User: The target is a rhodanese domain-containing protein from Coemansia, and I have a 67-residue minibinder for it. What site does the binder cover?

Target sequence: MLAENSLSLDQIREIEKTGTFNKLKVTLLDVRTSEEVKGGRIEKAVNVPVGELEQDLALAPDLFKKKYGFNLPTHDSKTEALLVYCKSGMRTRRAIDILSKREYKNNLYAYFGGWDEYSNPNTN

Starting binder: GLSKSLIADIVSALLYIRDNPNMEPVVYLEQFIAYVKKNPPKDPEDTKRVIDFLEEVLKKLEDYVNQ

In silico complex, binder last:
Amino acid sequence: MLAENSLSLDQIREIEKTGTFNKLKVTLLDVRTSEEVKGGRIEKAVNVPVGELEQDLALAPDLFKKKYGFNLPTHDSKTEALLVYCKSGMRTRRAIDILSKREYKNNLYAYFGGWDEYSNPNTN
Amino acid sequence: GLSKSLIADIVSALLYIRDNPNMEPVVYLEQFIAYVKKNPPKDPEDTKRVIDFLEEVLKKLEDYVNQ
């Protein structure tokens, strides 16, 4: 499993505080279901369920914003980064694949520890 | 019933396998099955159904890859 661009819990905590990573403004993208997000999410994360992501990335930006209430950073942004997480990493891997096919590369990050790690950091 | 989060994980894993012809799908599916065993559904009968289903998919995938 490739872990490049994967962030640690400590880095996620710092991003929550600063809103940035490597001087880029971070958008945290939670790709869990909307029902799961009702039970909690990383603060300020936006939600696009992975099952809708592929089709909805094809929407024009104004239609995307009408549907979701926000826009994502563009794939070529030099000032903004997209950081994806889910529950356990499985949906994140799918989401990264989808986003990579939309040219996201240098401003795309993942948190594979996900909501499971974030919400229960001392899980045993 | 199976949780919506587990169903989403299963669907995402299968779509990832479908869309990535150059990956090692047997290894990926084995890793996913291991994850489910560590984080099983609360209902033991649901656990059995999910594991049996995934192991059947794994068997068919192994047979296909090893032609």
């Amino acid at each position: 499993m490739l872990a490049e661009n994967s962030l640690s819990l400590d880095q996620i905590r710092e991003i929550e505080k600063t809103g940035t990573f490597n001087k880029l403004k971070v958008t945290l993208l939670d790709v869990r279901t909307s029902e799961e997000v009702k039970g909690g999410r990383i603060e300020k994360a936006v939600n696009v369920p992975v099952g809708e992501l592929e089709q909805d990335l094809a929407l024009a930006p104004d239609l995307f914003k009408k549907k979701y209430g926000f826009n994502l950073p563009t794939h070529d942004s030099k000032t903004e980064a997209l950081l994806v997480y889910c529950k356990s990493g499985m949906r994140t891997r799918r989401a990264i694949d989808i986003l990579s096919k939309r040219e996201y590369k240098n401003n795309l990050y993942a948190y594979f520890g996900g909501w499971d790690e974030y919400s229960n950091p001392n899980t045993n | 019933g199976l949780s919506k989060s587990l169903i989403a994980d299963i669907v995402s894993a299968l779509l990832y396998i479908r869309d990535n012809p150059n990956m090692e799908p047997v290894v990926y599916l084995e890793q996913f099955i291991a994850y489910v065993k560590k984080n099983p559904p609360k209902d033991p009968e649901d656990t059995k159904r999910v594991i049996d289903f995934l192991e059947e998919v794994l068997k068919k995938l192994e047979d296909y890859v090893n032609q």

Advisor: It covers a mostly helical, positively charged patch built around target M90, R91, R93 and R94, with E36, S88, D97 and D116 also taking part. Binder helix 1 runs along the arginines, while helix 2 meets target S88, M90, R93 and D116. All structures and binding outcomes here come from computation, not from measurement.

User: What does S5→T + A8→V + R18→K do to the binder?

Advisor: All three sit in helix 1, where S5 rests against target E36, A8 against target R91, and R18 lies near the similarly charged target R94. The variant scores below the starting design and has no reliable predicted pose. Threonine and valine branch close to the backbone, which may strain the helix, and lysine keeps the positive charge. The start remains the parent sequence, meaning the best design so far, on which each variant is built.

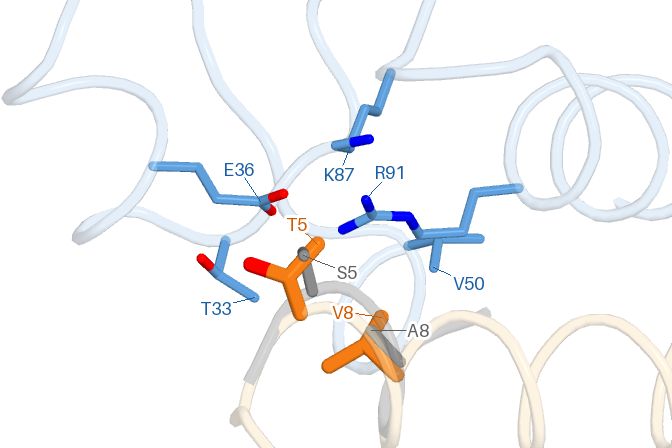
S5→T + A8→V overlaid on the parent pose near target E36 and R91, with old side chains gray, new ones orange and target residues blue. Each close-up shows one of several predicted models, with close polar atoms joined by dashes; the discussion ignores those that don't recur across predictions.

User: What about I7→T + M23→L?

Advisor: Neither I7 in helix 1 nor M23 in helix 2 touches the target consistently. The pair is computed to be unfavorable and is dropped. The binder's placement becomes uncertain, which the contacts don't explain.

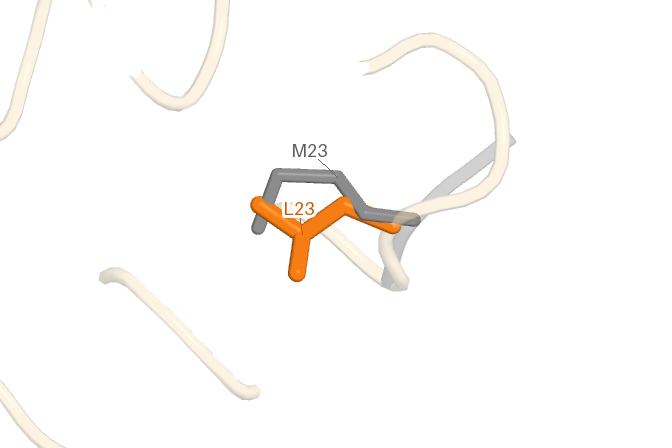
M23→L overlaid on the parent pose, with no target residue close enough to draw.

User: And S5→E + A8→Q?

Advisor: These replace the small side chains facing target E36 and R91. The result is a predicted loss, with no dependable pose, so the parent sequence stays. Glutamate may be repelled by target E36, or the longer side chains may crowd the interface.

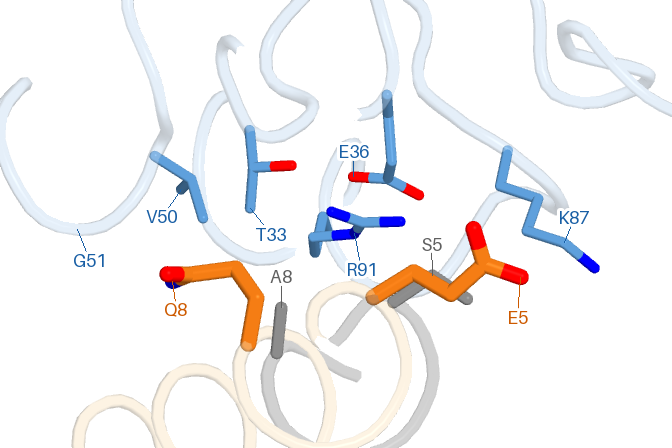
S5→E + A8→Q beside target E36, K87 and R91.

User: How does S5→R + Y16→I fare?

Advisor: Binder S5 meets target E36, while Y16, farther along helix 1, lies against target R93, R94 and D97. This variant scores below the parent sequence and is set aside. It cannot be placed with confidence. Arginine could in principle pair with target E36, but isoleucine may be a poor substitute for a broad ring spanning three residues.

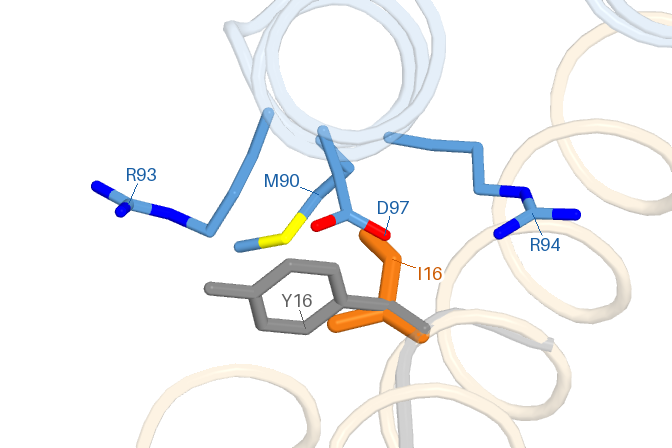
Y16→I superimposed on the parent pose, among target M90, R93, R94 and D97.

User: What happens with P25→A + F32→I?

Advisor: Both are in helix 2, where P25 has no lasting target contact and F32 leans on target M90. This is a large predicted gain, and the variant becomes the parent sequence. I32 still meets target M90, and A25 makes no steady contact. Binder Y28 gains a hydrogen bond to the backbone of target M90, while Y16 loses contact with target R93. Alanine may let the helix settle differently, or isoleucine may alter the packing, but neither mutation can be credited alone.

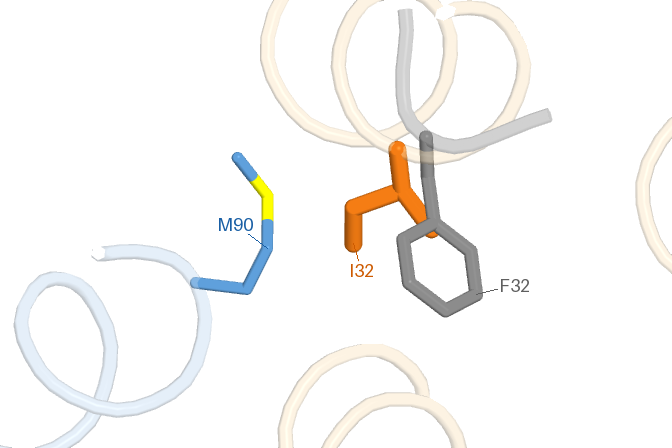
F32→I next to target M90.

User: What about Y28→F + E30→K?

Advisor: In helix 2, Y28 makes that backbone hydrogen bond and lies against target M90 and R93, while E30 has no regular target partner. The pair is computed to be favorable, and both mutations carry forward. F28 loses the hydrogen bond but keeps both packing contacts, K30 stays off the target, and binder Y16 regains target R93. The hydroxyl seems dispensable here, though the gain could equally come from the charge reversal at position 30.

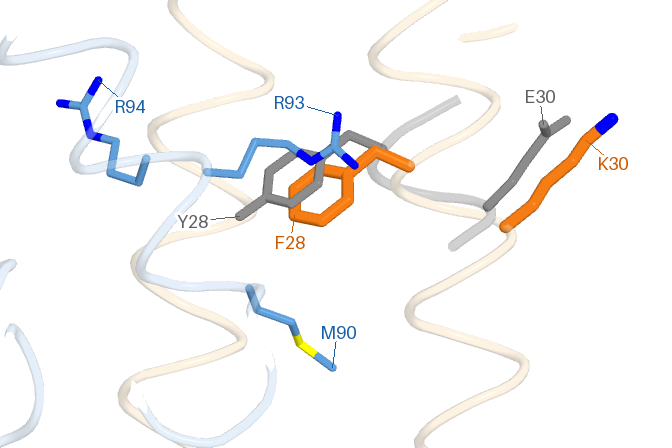
Y28→F + E30→K with target M90, R93 and R94.

User: And M23→L + F28→Y?

Advisor: M23 has no stable contact with the target, and F28 rests on target M90 and R93. The variant scores below the parent sequence, which is retained. Y28 keeps both contacts and restores the hydrogen bond to the target M90 backbone, while L23 finds no partner. The contacts don't account for the loss, but an added hydrogen bond clearly does not guarantee a gain.

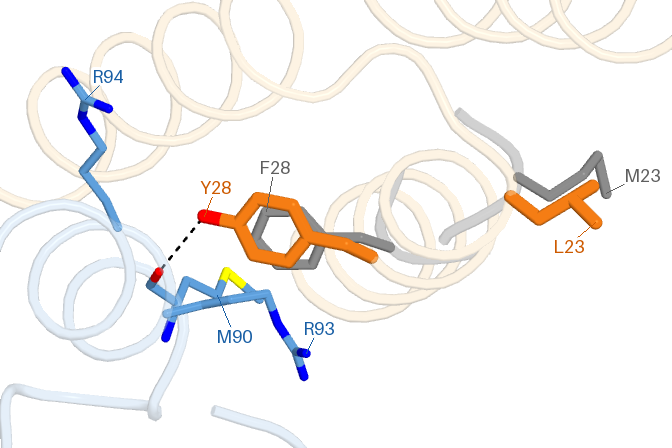
F28→Y + M23→L with target M90, R93 and R94.

User: What does D19→E + F28→Y give?

Advisor: D19 in helix 1 forms salt bridges with target R94 and K101, close to the acidic target E54 and D97. F28 touches target M90 and R93. The combination is computed to be strongly unfavorable and is not kept. E19 has the same charged neighbors, while Y28 bonds to the backbone of target M90 but stops packing against that residue. The longer acid may fit this mixed-charge patch poorly, although its effect is not isolated.

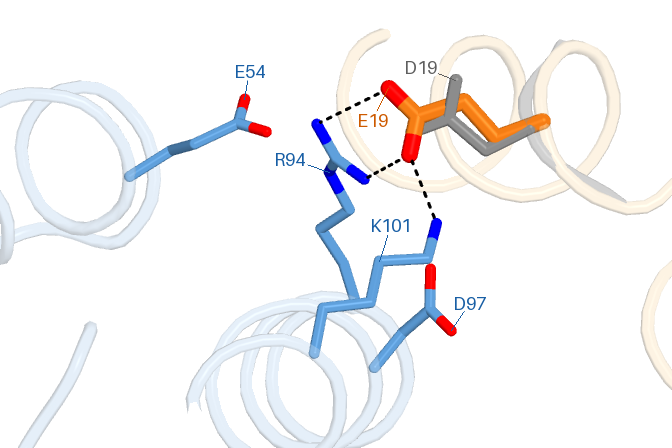
D19→E among target E54, R94, D97 and K101.

User: How about N20→Y + F28→W + Y35→M?

Advisor: Loop residue N20 hydrogen-bonds to target D97, and F28 covers target M90 and R93. Y35 in helix 2 hydrogen-bonds to target K87 and touches target S88 and M90. The variant scores far below the parent sequence and is discarded. No trustworthy pose emerges, plausibly because two hydrogen-bonding side chains are replaced while a bulkier ring must be accommodated.

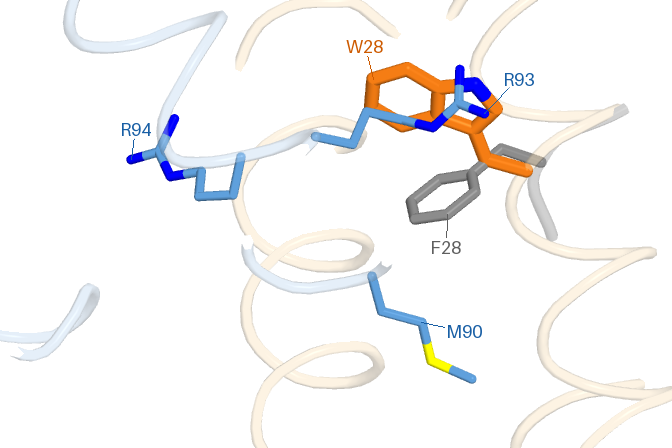
F28→W overlaid on the parent pose beside target M90, R93 and R94.

User: What comes of E24→R + F28→S?

Advisor: E24 in helix 2 forms a salt bridge with target R93, and touches target M1 and hydrogen-bonds to its backbone. F28 sits against target M90 and R93. The predicted loss is large, so neither mutation is kept. R24 pairs with target E4 instead, and S28 hydrogen-bonds to target R93 without the ring's packing. Helix 1 contacts also shift, with A13 and Y16 reaching target M90, D9 leaving it, and Y16 leaving target R94. The new polar contacts probably cannot replace the ring and the original salt bridge.

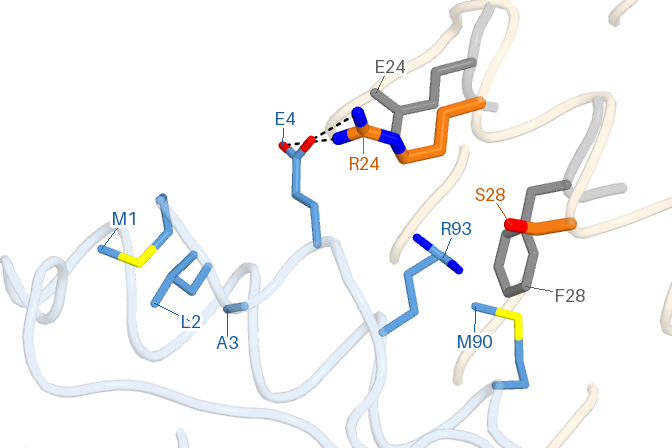
E24→R + F28→S with target M1, E4, M90 and R93.

User: And Y16→F + Y35→H?

Advisor: Y16 spans target R93, R94 and D97, while Y35 bonds to target K87 and touches target S88 and M90. This pair is computed to be unfavorable, leaving the parent sequence in place. F16 loses target R93 and H35 keeps only target M90, although binder N20 gains a hydrogen bond to target K101. The reach and hydroxyl of one or both tyrosines seem to matter.

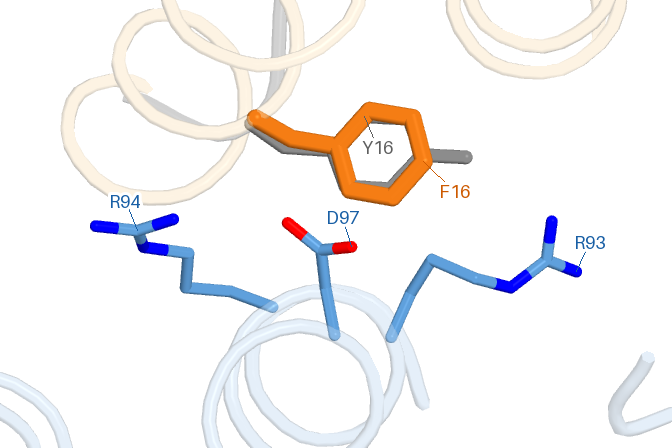
Y16→F against target R93, R94 and D97.

User: What about M23→L + F28→Y + I32→Y?

Advisor: M23 has no consistent target partner, F28 meets target M90 and R93, and I32 touches target M90. The variant scores above the parent sequence and replaces it. L23 remains off the target, Y28 keeps only target R93, and Y32 lies against target M90. Binder D9 gains a hydrogen bond to target S88 and A13 reaches target M90, while Y16 loses target R94 and Y35 loses target M90.

M23→L + F28→Y alone is a predicted loss on the same parent sequence, so I32→Y makes the difference in this background. Its polar-tipped ring may cover the methionine in a way that also seats helix 1 better.

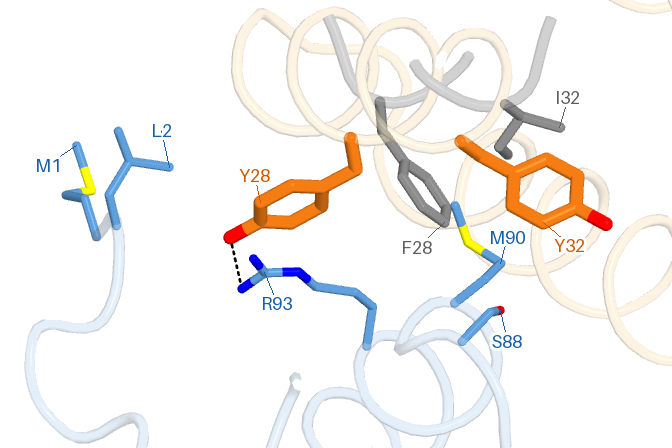
F28→Y + I32→Y near target S88, M90 and R93.

User: How does S5→E + D9→Q do?

Advisor: In helix 1, S5 now touches target E36 and K87, and D9 has both a salt bridge to target R91 and the hydrogen bond to target S88. The outcome is a large predicted loss with no settled pose, and the variant is dropped. Glutamine cannot form the salt bridge, and glutamate puts negative charge beside target E36, so both may contribute.

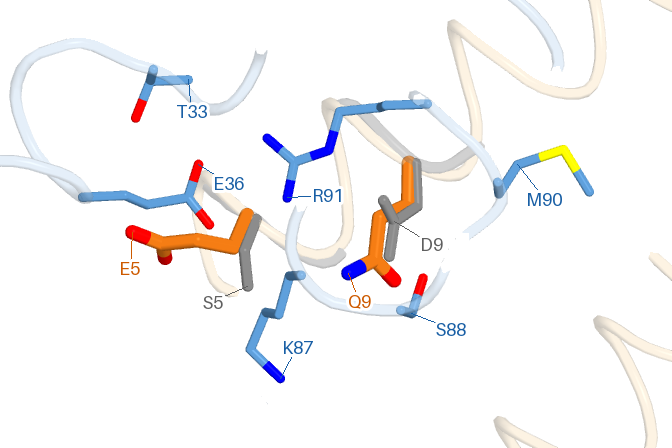
D9→Q + S5→E superimposed on the parent pose near target E36, K87, S88 and R91.

User: What about A13→M + L15→F?

Advisor: These helix 1 residues touch target M90 and R94, respectively. The variant scores about level with the parent sequence, which stays. M13 and F15 keep the same partners, suggesting that there is room for larger hydrophobic side chains but no net benefit from this pair.

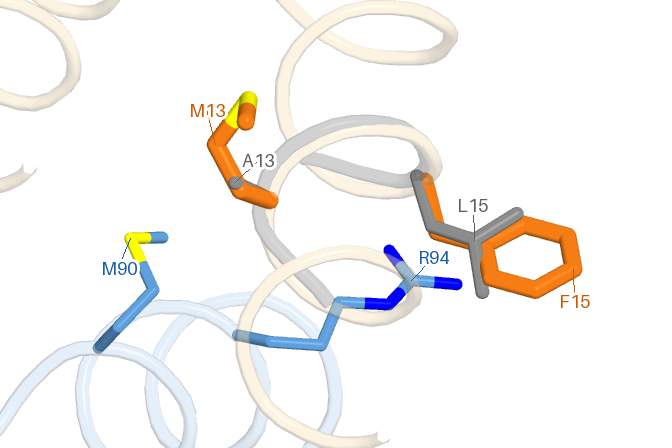
A13→M + L15→F beside target M90 and R94.

User: And A8→F + S12→P?

Advisor: A8 lies against target R91, and S12, one helical turn along, meets target R91 and R94. The pair is computed to be highly unfavorable and is not adopted. The binder has no convincing placement. Proline in mid-helix probably disrupts backbone hydrogen bonding, and phenylalanine may be too large for the alanine's space.

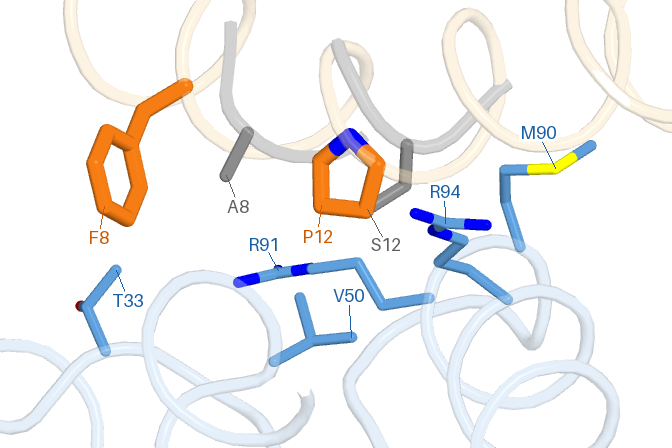
S12→P + A8→F overlaid on the parent pose near target V50, R91 and R94.

User: What does S12→T + A13→I + E24→R do?

Advisor: S12 contacts target R91 and R94, A13 contacts target M90, and E24 has no steady partner in this parent sequence. The variant scores far below it and is left behind. T12 adds target M90, I13 keeps it, and R24 pairs with target E4. Binder Y16 gains target M90 and R94, but D19 loses its salt bridge to target K101. That lost bridge, or two adjacent beta-branched residues straining helix 1, may outweigh the extra contacts.

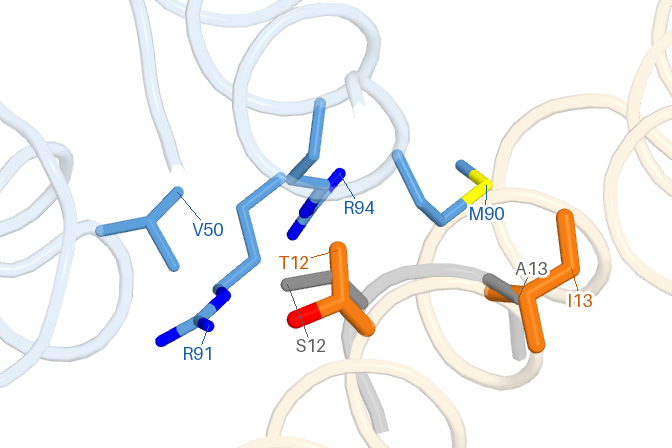
S12→T + A13→I with target V50, M90, R91 and R94.

User: How about D9→W + Q31→W?

Advisor: D9 engages target S88 and R91, while Q31 in helix 2 only grazes target R93. This is a large predicted loss, and the parent sequence is unchanged. No pose is predicted with confidence. Removing the acid that pairs with target R91 is a likely cause, though either bulky ring could also clash.

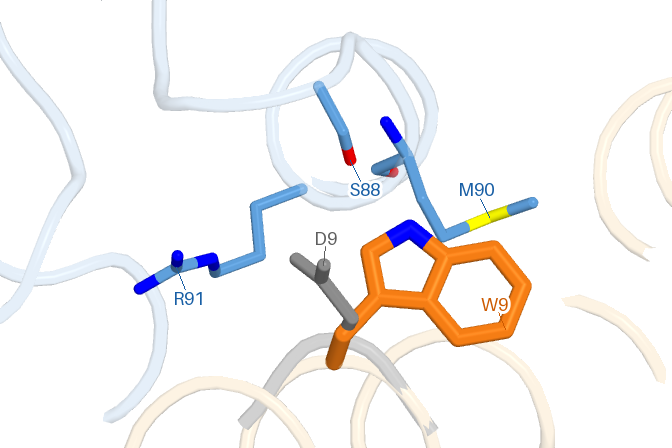
D9→W superimposed on the parent pose beside target S88, M90 and R91.

User: Which design is best overall?

Advisor: It carries M23→L + P25→A + E30→K + F32→Y relative to the start, with position 28 back at tyrosine. It scores far above the starting design, and its interface is predicted with confidence.

Final binder: GLSKSLIADIVSALLYIRDNPNLEAVVYLKQYIAYVKKNPPKDPEDTKRVIDFLEEVLKKLEDYVNQ

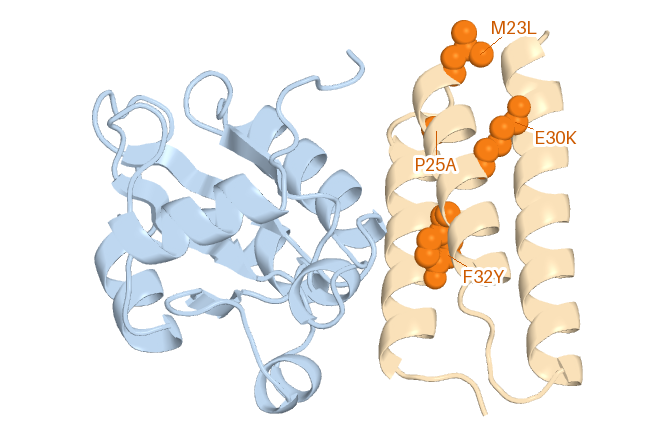
The final complex, with the target pale blue, the binder pale orange and side chains that differ from the start as orange spheres.

User: What does this target want from a binder?

Advisor: The predictions favor acids on helix 1 facing the target's basic residues, with D9 pairing with target R91, and D19 with target R94 and K101. They favor small side chains at binder positions 5, 8 and 12, while positions 13 and 15 tolerate larger hydrophobic ones. Binder Y16 lies across target R93 and D97, and N20 hydrogen-bonds to that aspartate.

On helix 2, they favor tyrosine at position 32 over target M90, at least alongside L23 and Y28. Position 28 suits phenylalanine or tyrosine against target R93, and Y35 reaches target K87, S88 and D116. Binder A25 and K30 accompany predicted gains, but their own contributions are unresolved.

The predictions disfavor variants that put proline or beta-branched residues on the contact face of helix 1, place an acid beside target E36, replace binder D9, introduce arginine at position 24 or remove the ring at position 28. These mutations all come in combinations, so each warning is an inference.